A nanobody against an acidic site on a DUF2750 protein

The site on this DUF2750 domain-containing protein from Gammaproteobacteria mixes two kinds of chemistry. Loops rich in aspartate and glutamate lie beside a nonpolar patch of methionine, tryptophan, leucine and valine, and a binder has to cover that patch while compensating any carboxylates it strips of water. All structures and binding changes here come from a computational model that evaluates predicted interfaces, and none is measured.

Target sequence: MSDTLNDTAQFTPEQRLSYLVKECIANKQVWILTDQDGCVMLNTEDEDCTPVWPSEAFAQAWATGEWSECEPKAIDLKTWHSRWTHGLEDDDVAIAVFPSEDEEGLVISAQEFDFELKTKAKK

Starting nanobody (VHH): QLQLVESGGGLVQAGGSLRLSCTASGSYLRMGWFRQGPGKEREFVASILVRRGKTYYVDSVKGRFTISRDNAKNTLYLQMNSLKSEDTAVYYCAARTRFDPGDFTHWGKGTRVTVSS

Structure prediction before any mutation:
């Protein structure tokens, strides 16, 4: 557990995306951070996005400060493909890829993330 | 405190028009209108993405109803034209502050619209 957190600390943004996709496929789920109002939102002048993580531990580690009352939640890949990708596209909400305390990571569309999951799962 | 307050409902003859307003006290990702007619389940009418302005309508109101928003006043509108008796319902303003693939999370108390012939 702690070795995995240390191993990713120096990942580039692209390495974080690759790791996220691989882990989501292997575990057949995507981790979000949520409370009674819905998913955590990271808003900029240009985009609204929600962060996702490869595991409960990573999501929990990010849930500090103003997010300390939020809880990790796993969304299975079937539900992600059928409901989450579609809903995110309808609301124009992008994906913040595996953010950490010091780095917000890449921001990609829900459709692009869905494509990565489907494409890499065939391999 | 997040609150949604509707106004503008009333009695109107078929073929007439009304404009509903919904004043809001917070920031939202999506806002919309739902309605519940006598003896019916609540149904979606229209919604708008607050920041991007993209709109969505149920087929039965397309071309007759227009959803819009005044960002400066944080007010959502529903312009209802060519009203029919089937539009009689309590109209609810709804919103969500964050993404959720489920239902809207914040609701007003509603405003009644009655369309008479």
């Amino acid at each position: 557990m702690s070795d995995t957190l240390n191993d990713t600390a120096q990942f580039t943004p692209e390495q974080r995306l690759s790791y996220l996709v691989k882990e989501c496929i292997a575990n057949k789920q995507v981790w979000i951070l949520t409370d009674q109002d819905g998913c955590v939102m990271l808003n900029t002048e240009d985009e609204d996005c929600t962060p996702v993580w490869p595991s409960e531990a990573f999501a929990q580690a990010w849930a500090t400060g103003e997010w300390s009352e939020c809880e990790p939640k796993a969304i299975d890949l079937k539900t992600w493909h059928s409901r989450w990708t579609h809903g995110l596209e309808d609301d124009d909400v992008a994906i913040a890829v595996f953010p950490s305390e010091d780095e917000e990571g890449l921001v990609i569309s829900a459709q692009e993330f869905d494509f990565e999951l489907k494409t890499k799962a065939k391999k | 405190q997040l609150q949604l307050v509707e106004s503008g409902g009333g009695l109107v003859q078929a073929g007439g028009s009304l404009r509903l307003s919904c004043t809001a006290s917070g920031s939202y990702l999506r806002m919309g209108w739902f309605r519940q007619g006598p003896g019916k389940e609540r149904e979606f009418v229209a919604s708008i993405l607050v920041r991007r302005g993209k709109t969505y309508y149920v087929d039965s109101v397309k071309g007759r109803f227009t959803i819009s928003r005044d960002n400066a006043k944080n007010t959502l509108y529903l312009q209802m034209n060519s009203l029919k008796s089937e539009d009689t319902a309590v109209y609810y303003c709804a919103a969500r502050t964050r993404f959720d693939p489920g239902d809207f999370t914040h609701w007003g108390k509603g405003t009644r619209v009655t369309v008479s012939s």

Numbering runs sequentially along each chain and follows no antibody scheme. In the starting design, which is the first lead, binder F99 pairs its backbone with target C39 and rests against W84, G87, L88 and D91. Binder arginines 30, 51, 52, 96 and 98 form salt bridges with target aspartates. Every edit is to the binder.

The mutant P101D is predicted to impair binding severely. Binder P101 lies against target W84, and with aspartate there the complex has no reliable predicted arrangement. A carboxylate is probably a poor substitute for a nonpolar ring beside the indole, and the loop may also miss the rigidity of proline.

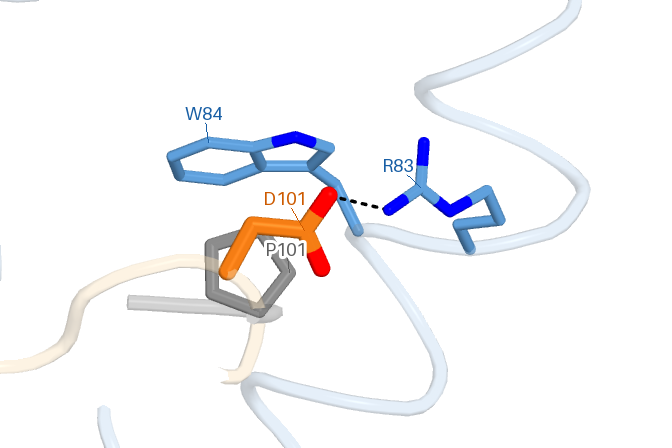
P101D beside target R83 and W84, with the old side chain gray, the new one orange and target residues blue. These views use one predicted model apiece and draw its polar contacts as dashes; the text counts only contacts that most of the models share.

R98G comes out far behind in the prediction. Binder R98 forms a salt bridge with target D35 and stretches along D37, G38, C39 and M41. Glycine offers neither charge nor packing surface and loosens the backbone, any of which could explain why the mutant cannot be placed with confidence.

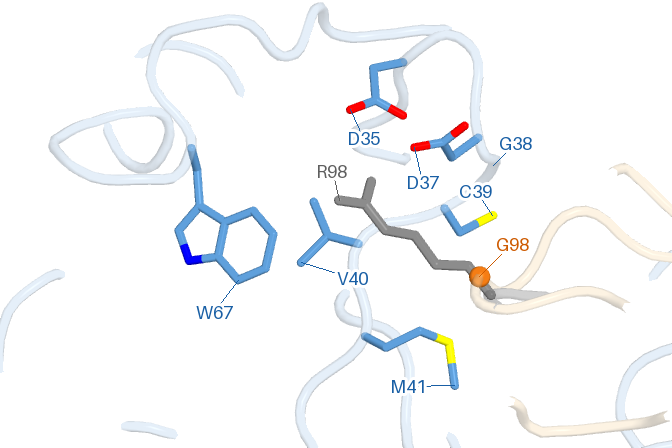
R98G laid onto the earlier design's pose, near target D35, D37, C39 and M41.

Together, R96L, R98G and D103E are strongly disfavored by the calculation. The edits remove the arginines that pair with target D91 and D35, while binder D103 has no stable contact to lose. The resulting geometry is uncertain. Since R98G is so costly alone, this says little about the other two edits.

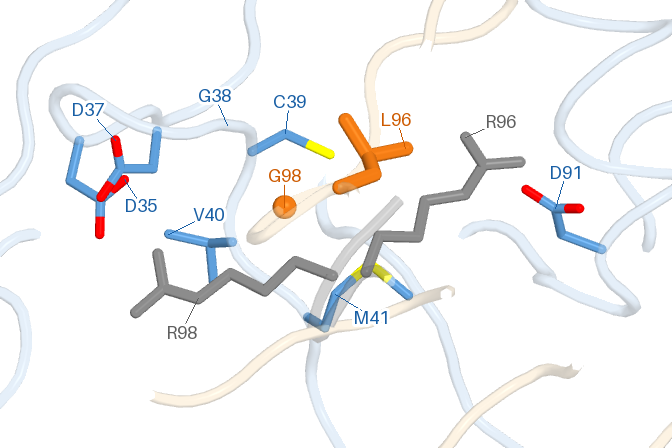
R98G and R96L, with target D35, D37, M41 and D91.

The combination L29K, T97H and R98Y is predicted to be highly deleterious. In the current lead, binder L29 sits against target M41, D91 and V93, binder T97 only grazes target D37, and R98 pairs with target D35. No dependable binding mode emerges. Lysine may suit the partly nonpolar surroundings poorly, and tyrosine cannot keep the salt bridge, but the effects are inseparable.

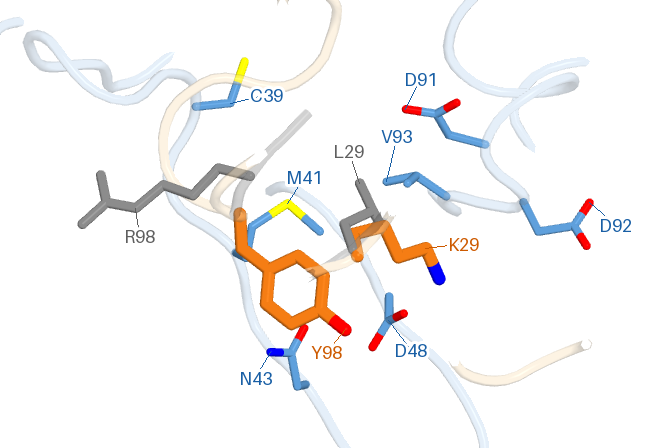
R98Y and L29K overlaid on the earlier pose, among target M41, D48, D91 and V93.

With L29K, R30H and R98Y, the mutant falls far behind in the prediction. Besides changing positions 29 and 98, it replaces binder R30, which pairs with target D91 and hydrogen-bonds to the D90 backbone. Histidine is shorter and mostly neutral, so it is unlikely to do both. The new contacts are unresolved, and no single edit can be blamed.

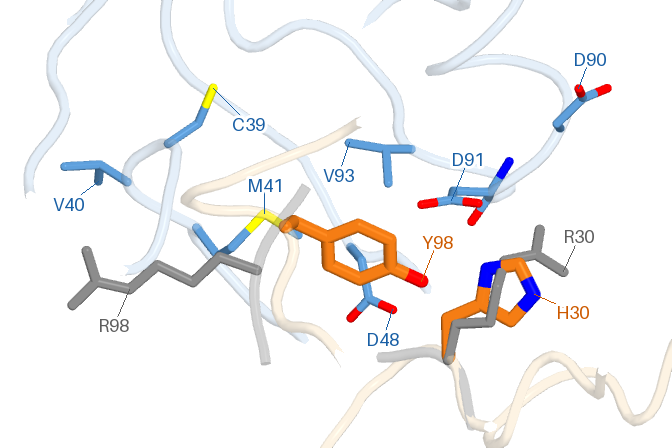
R98Y and R30H superimposed on the earlier pose, with target M41, D90 and D91.

R51S is predicted to be roughly neutral. Binder R51 makes a salt bridge with target D48 and a hydrogen bond to the T44 backbone, whereas serine makes no lasting contact. Perhaps these interactions barely repay the cost of desolvating and ordering a long side chain. The edit is not carried forward.

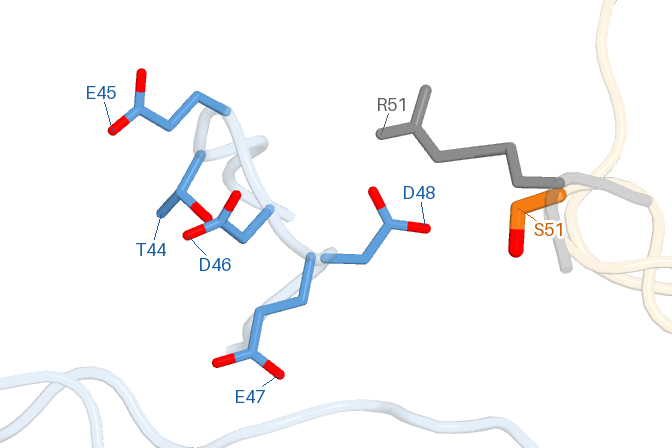
R51S beside target residues T44 through D48.

The calculation heavily disfavors L49H, R51H and R98K in combination. Binder L49 normally leans on target D91 and D92, while the two arginines reach target D48 and D35. The mutant finds no convincing placement. Lysine keeps the charge at 98 without arginine's flat, hydrogen-bonding guanidinium group, which may matter, although either histidine could also contribute.

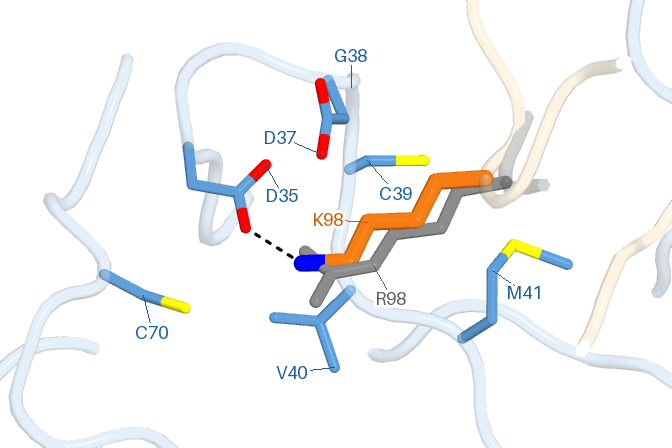
R98K, with target D35, D37, C39 and M41.

R98M is predicted to impair binding, plainly though less severely than R98G. Methionine cannot form the salt bridge to target D35, but its length might preserve some packing along target D37 to M41. That is only an inference, because the modelled arrangement is too uncertain to show it.

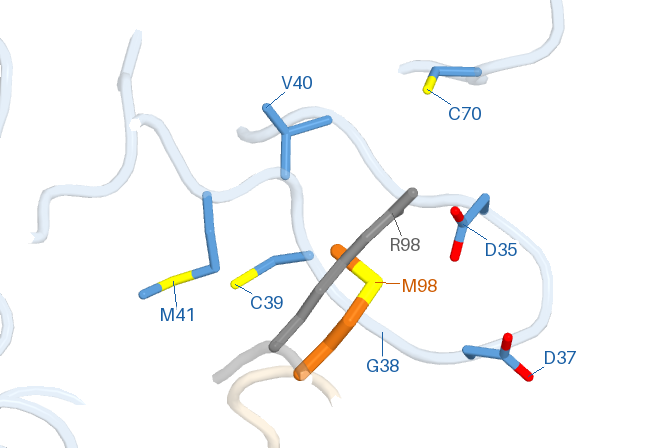
R98M near target D35, G38, M41 and C70.

For L49D, the predicted effect is strongly deleterious. Leucine contacts target D91 and D92, and the aspartate mutant has no well-defined position on the target. Putting a carboxylate next to these acids probably adds repulsion while also sacrificing packing.

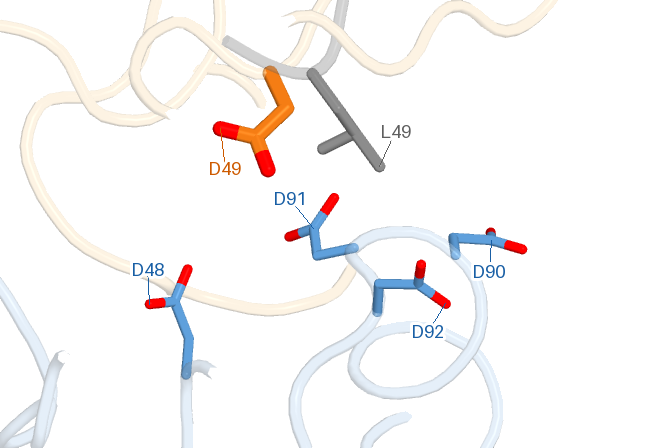
L49D facing target D90, D91 and D92.

A mutant carrying R51L, R98H and P101V comes out far behind in the calculation. It replaces side chains that meet target D48, D35 and W84, respectively, and its own contacts cannot be assigned reliably. The single edits make positions 98 and 101 likelier causes than 51, though they involve different substitutions. The starting design remains the current lead.

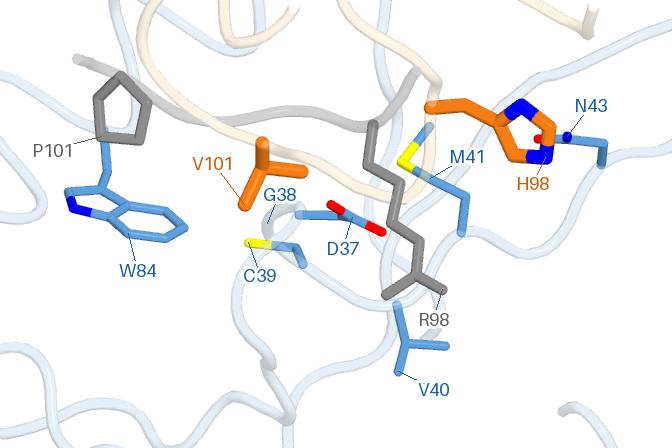
R98H and P101V laid onto the earlier pose, with target D37, M41 and W84.

T97R is predicted to improve binding greatly. Where threonine only brushes target D37, arginine lies against it and forms a salt bridge. Neighboring binder R98 gains hydrogen bonds to the backbone of target G38 and C39 and packing against W67, while binder L49 loses contact with target D92. The new arginine seems both to satisfy an available carboxylate and to seat its neighbor better. This mutant becomes the current lead.

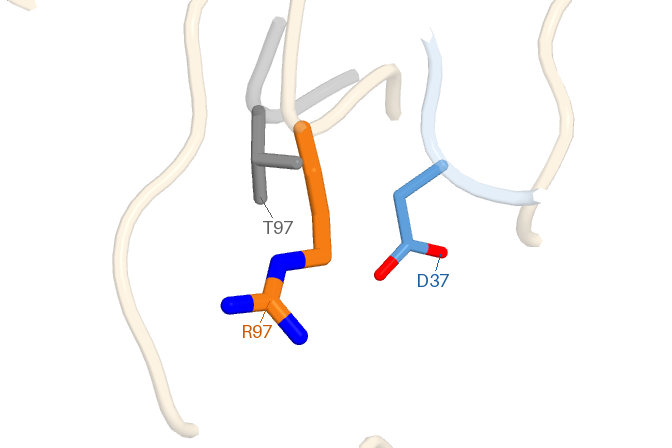
T97R next to target D37.

On that background, L29I, L49Y and R97Y are predicted to impair binding sharply. Tyrosine at 97 cannot keep the salt bridge to target D37, and the other edits reshape side chains that rest on target M41, D91 and V93. Losing the charge is a plausible cause, but no trustworthy structure results and steric effects may share the blame.

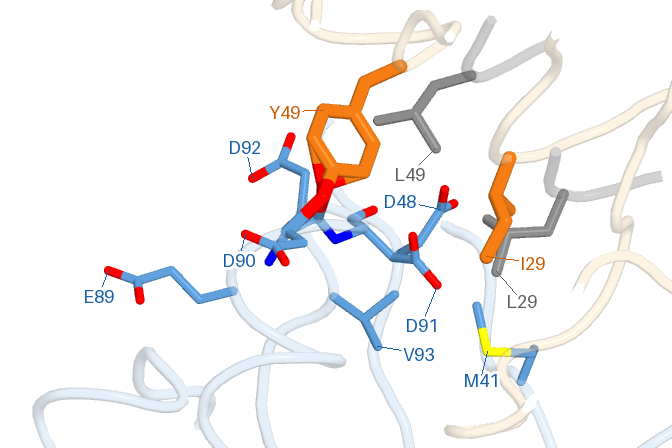
L29I and L49Y, with target M41, D91, D92 and V93.

D100Y is favored by the calculation. Binder D100 hardly reaches target G38, whereas tyrosine packs against G38 and W84 and hydrogen-bonds to target K73. Elsewhere, binder R52 loses its packing on target E47. A ring with a polar tip appears well suited to this mixed surface, and removing a negative charge near acidic loops may help too. Y100 joins R97 in the current lead.

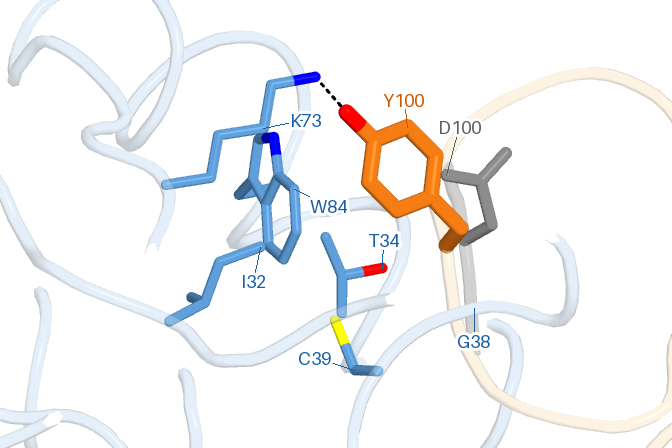
D100Y among target G38, K73 and W84.

L29Y comes out behind in the prediction. Tyrosine keeps leucine's contacts with target M41, D91 and V93 and adds a hydrogen bond to D91. However, binder R30 loses its hydrogen bond to the target D90 backbone, and binder F99 trades target V93 for M41. The larger ring may displace its neighbors, though the contacts do not clearly explain the loss. Leucine stays.

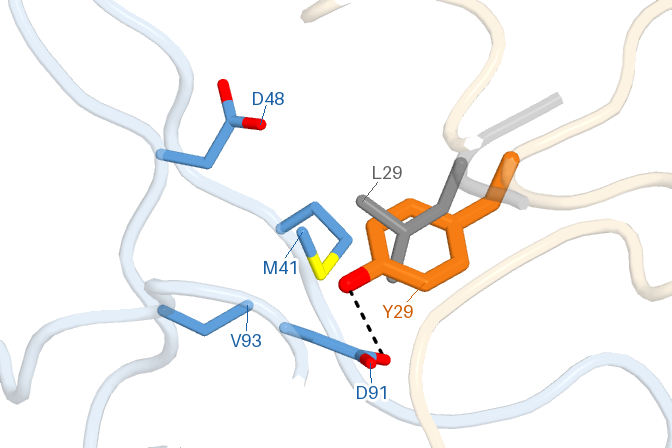
L29Y beside target M41, D48, D91 and V93.

Made together, Y28T, R30Q and Y56A are predicted to be beneficial. Position 28 has no persistent contact before or after. Binder R30 and Y56 both give up hydrogen bonds to the target D90 backbone, and Q30 only skims target D91, where arginine made a salt bridge. Binder K54 now bonds to that backbone instead, and F99 gains contact with target M41. Binder R52 exchanges its salt bridge with target D92 for packing, and binder L29 withdraws from target D91 and V93.

These contacts do not readily explain the gain. Smaller side chains may let the loops settle differently, but no edit can be credited alone. All three pass into the current lead.

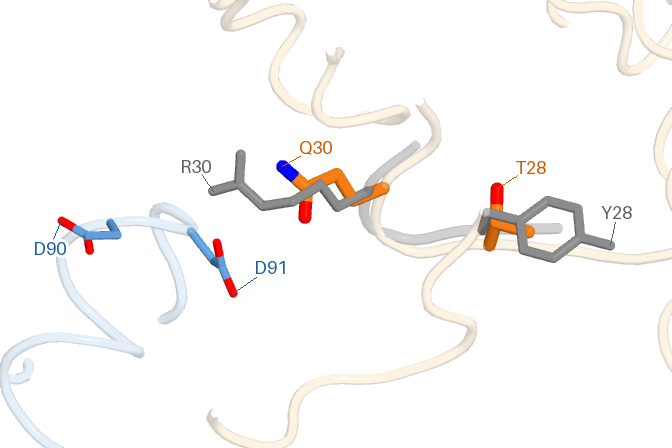
R30Q and Y28T, with target D90 and D91.

L49G is strongly disfavored in the prediction. Leucine rests on target D91 and D92 in the current lead, and glycine holds neither. Binder R51 loses packing on target D48, and binder R52 and K54 lose hydrogen bonds to the backbones of target D46 and D90. New packing of binder L29 against target M41, D48 and V93 does not compensate. Taken with L49D, this suggests that uncharged bulk at 49 supports the surrounding polar contacts.

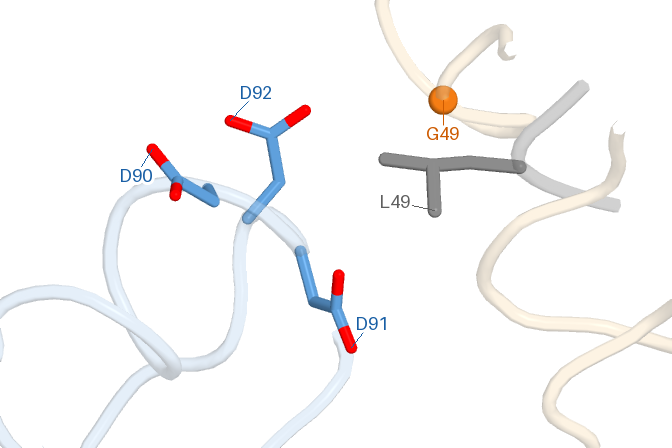
L49G opposite target D90, D91 and D92.

The best design overall carries Y28T, R30Q, Y56A, T97R and D100Y. It is predicted to bind far better than the start, and its interface is modelled with confidence.

Final sequence: QLQLVESGGGLVQAGGSLRLSCTASGSTLQMGWFRQGPGKEREFVASILVRRGKTAYVDSVKGRFTISRDNAKNTLYLQMNSLKSEDTAVYYCAARRRFYPGDFTHWGKGTRVTVSS

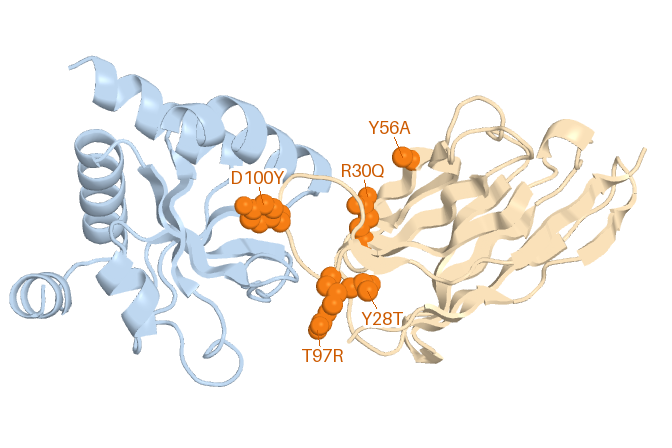
The whole final complex, with the target pale blue, the binder pale orange and side chains that differ from the start as orange spheres.

The predictions favor a binder whose residues 97 to 101 match both chemistries of the site. Arginines at 97 and 98 pair with target D37 and D35, and R98 also hydrogen-bonds to the target loop's backbone. Binder F99, Y100 and P101 gather their rings around target W84, with the tyrosine also bonding to target K73. At binder position 49, leucine is preferred against target D91 and D92. Binder R52, K54, R96 and F99 all make contacts in the model, but none is tested by an edit.

The calculation argues against replacing R98, putting aspartate at 49 or 101, cutting 49 down to glycine, or enlarging 29 to tyrosine. Some salt bridges appear dispensable, since R51 can become serine with little predicted change and R30 is lost within a favorable combination. On this acidic surface, the predictions favor positive charge placed at target D35 and D37, backed by nonpolar packing around target W84.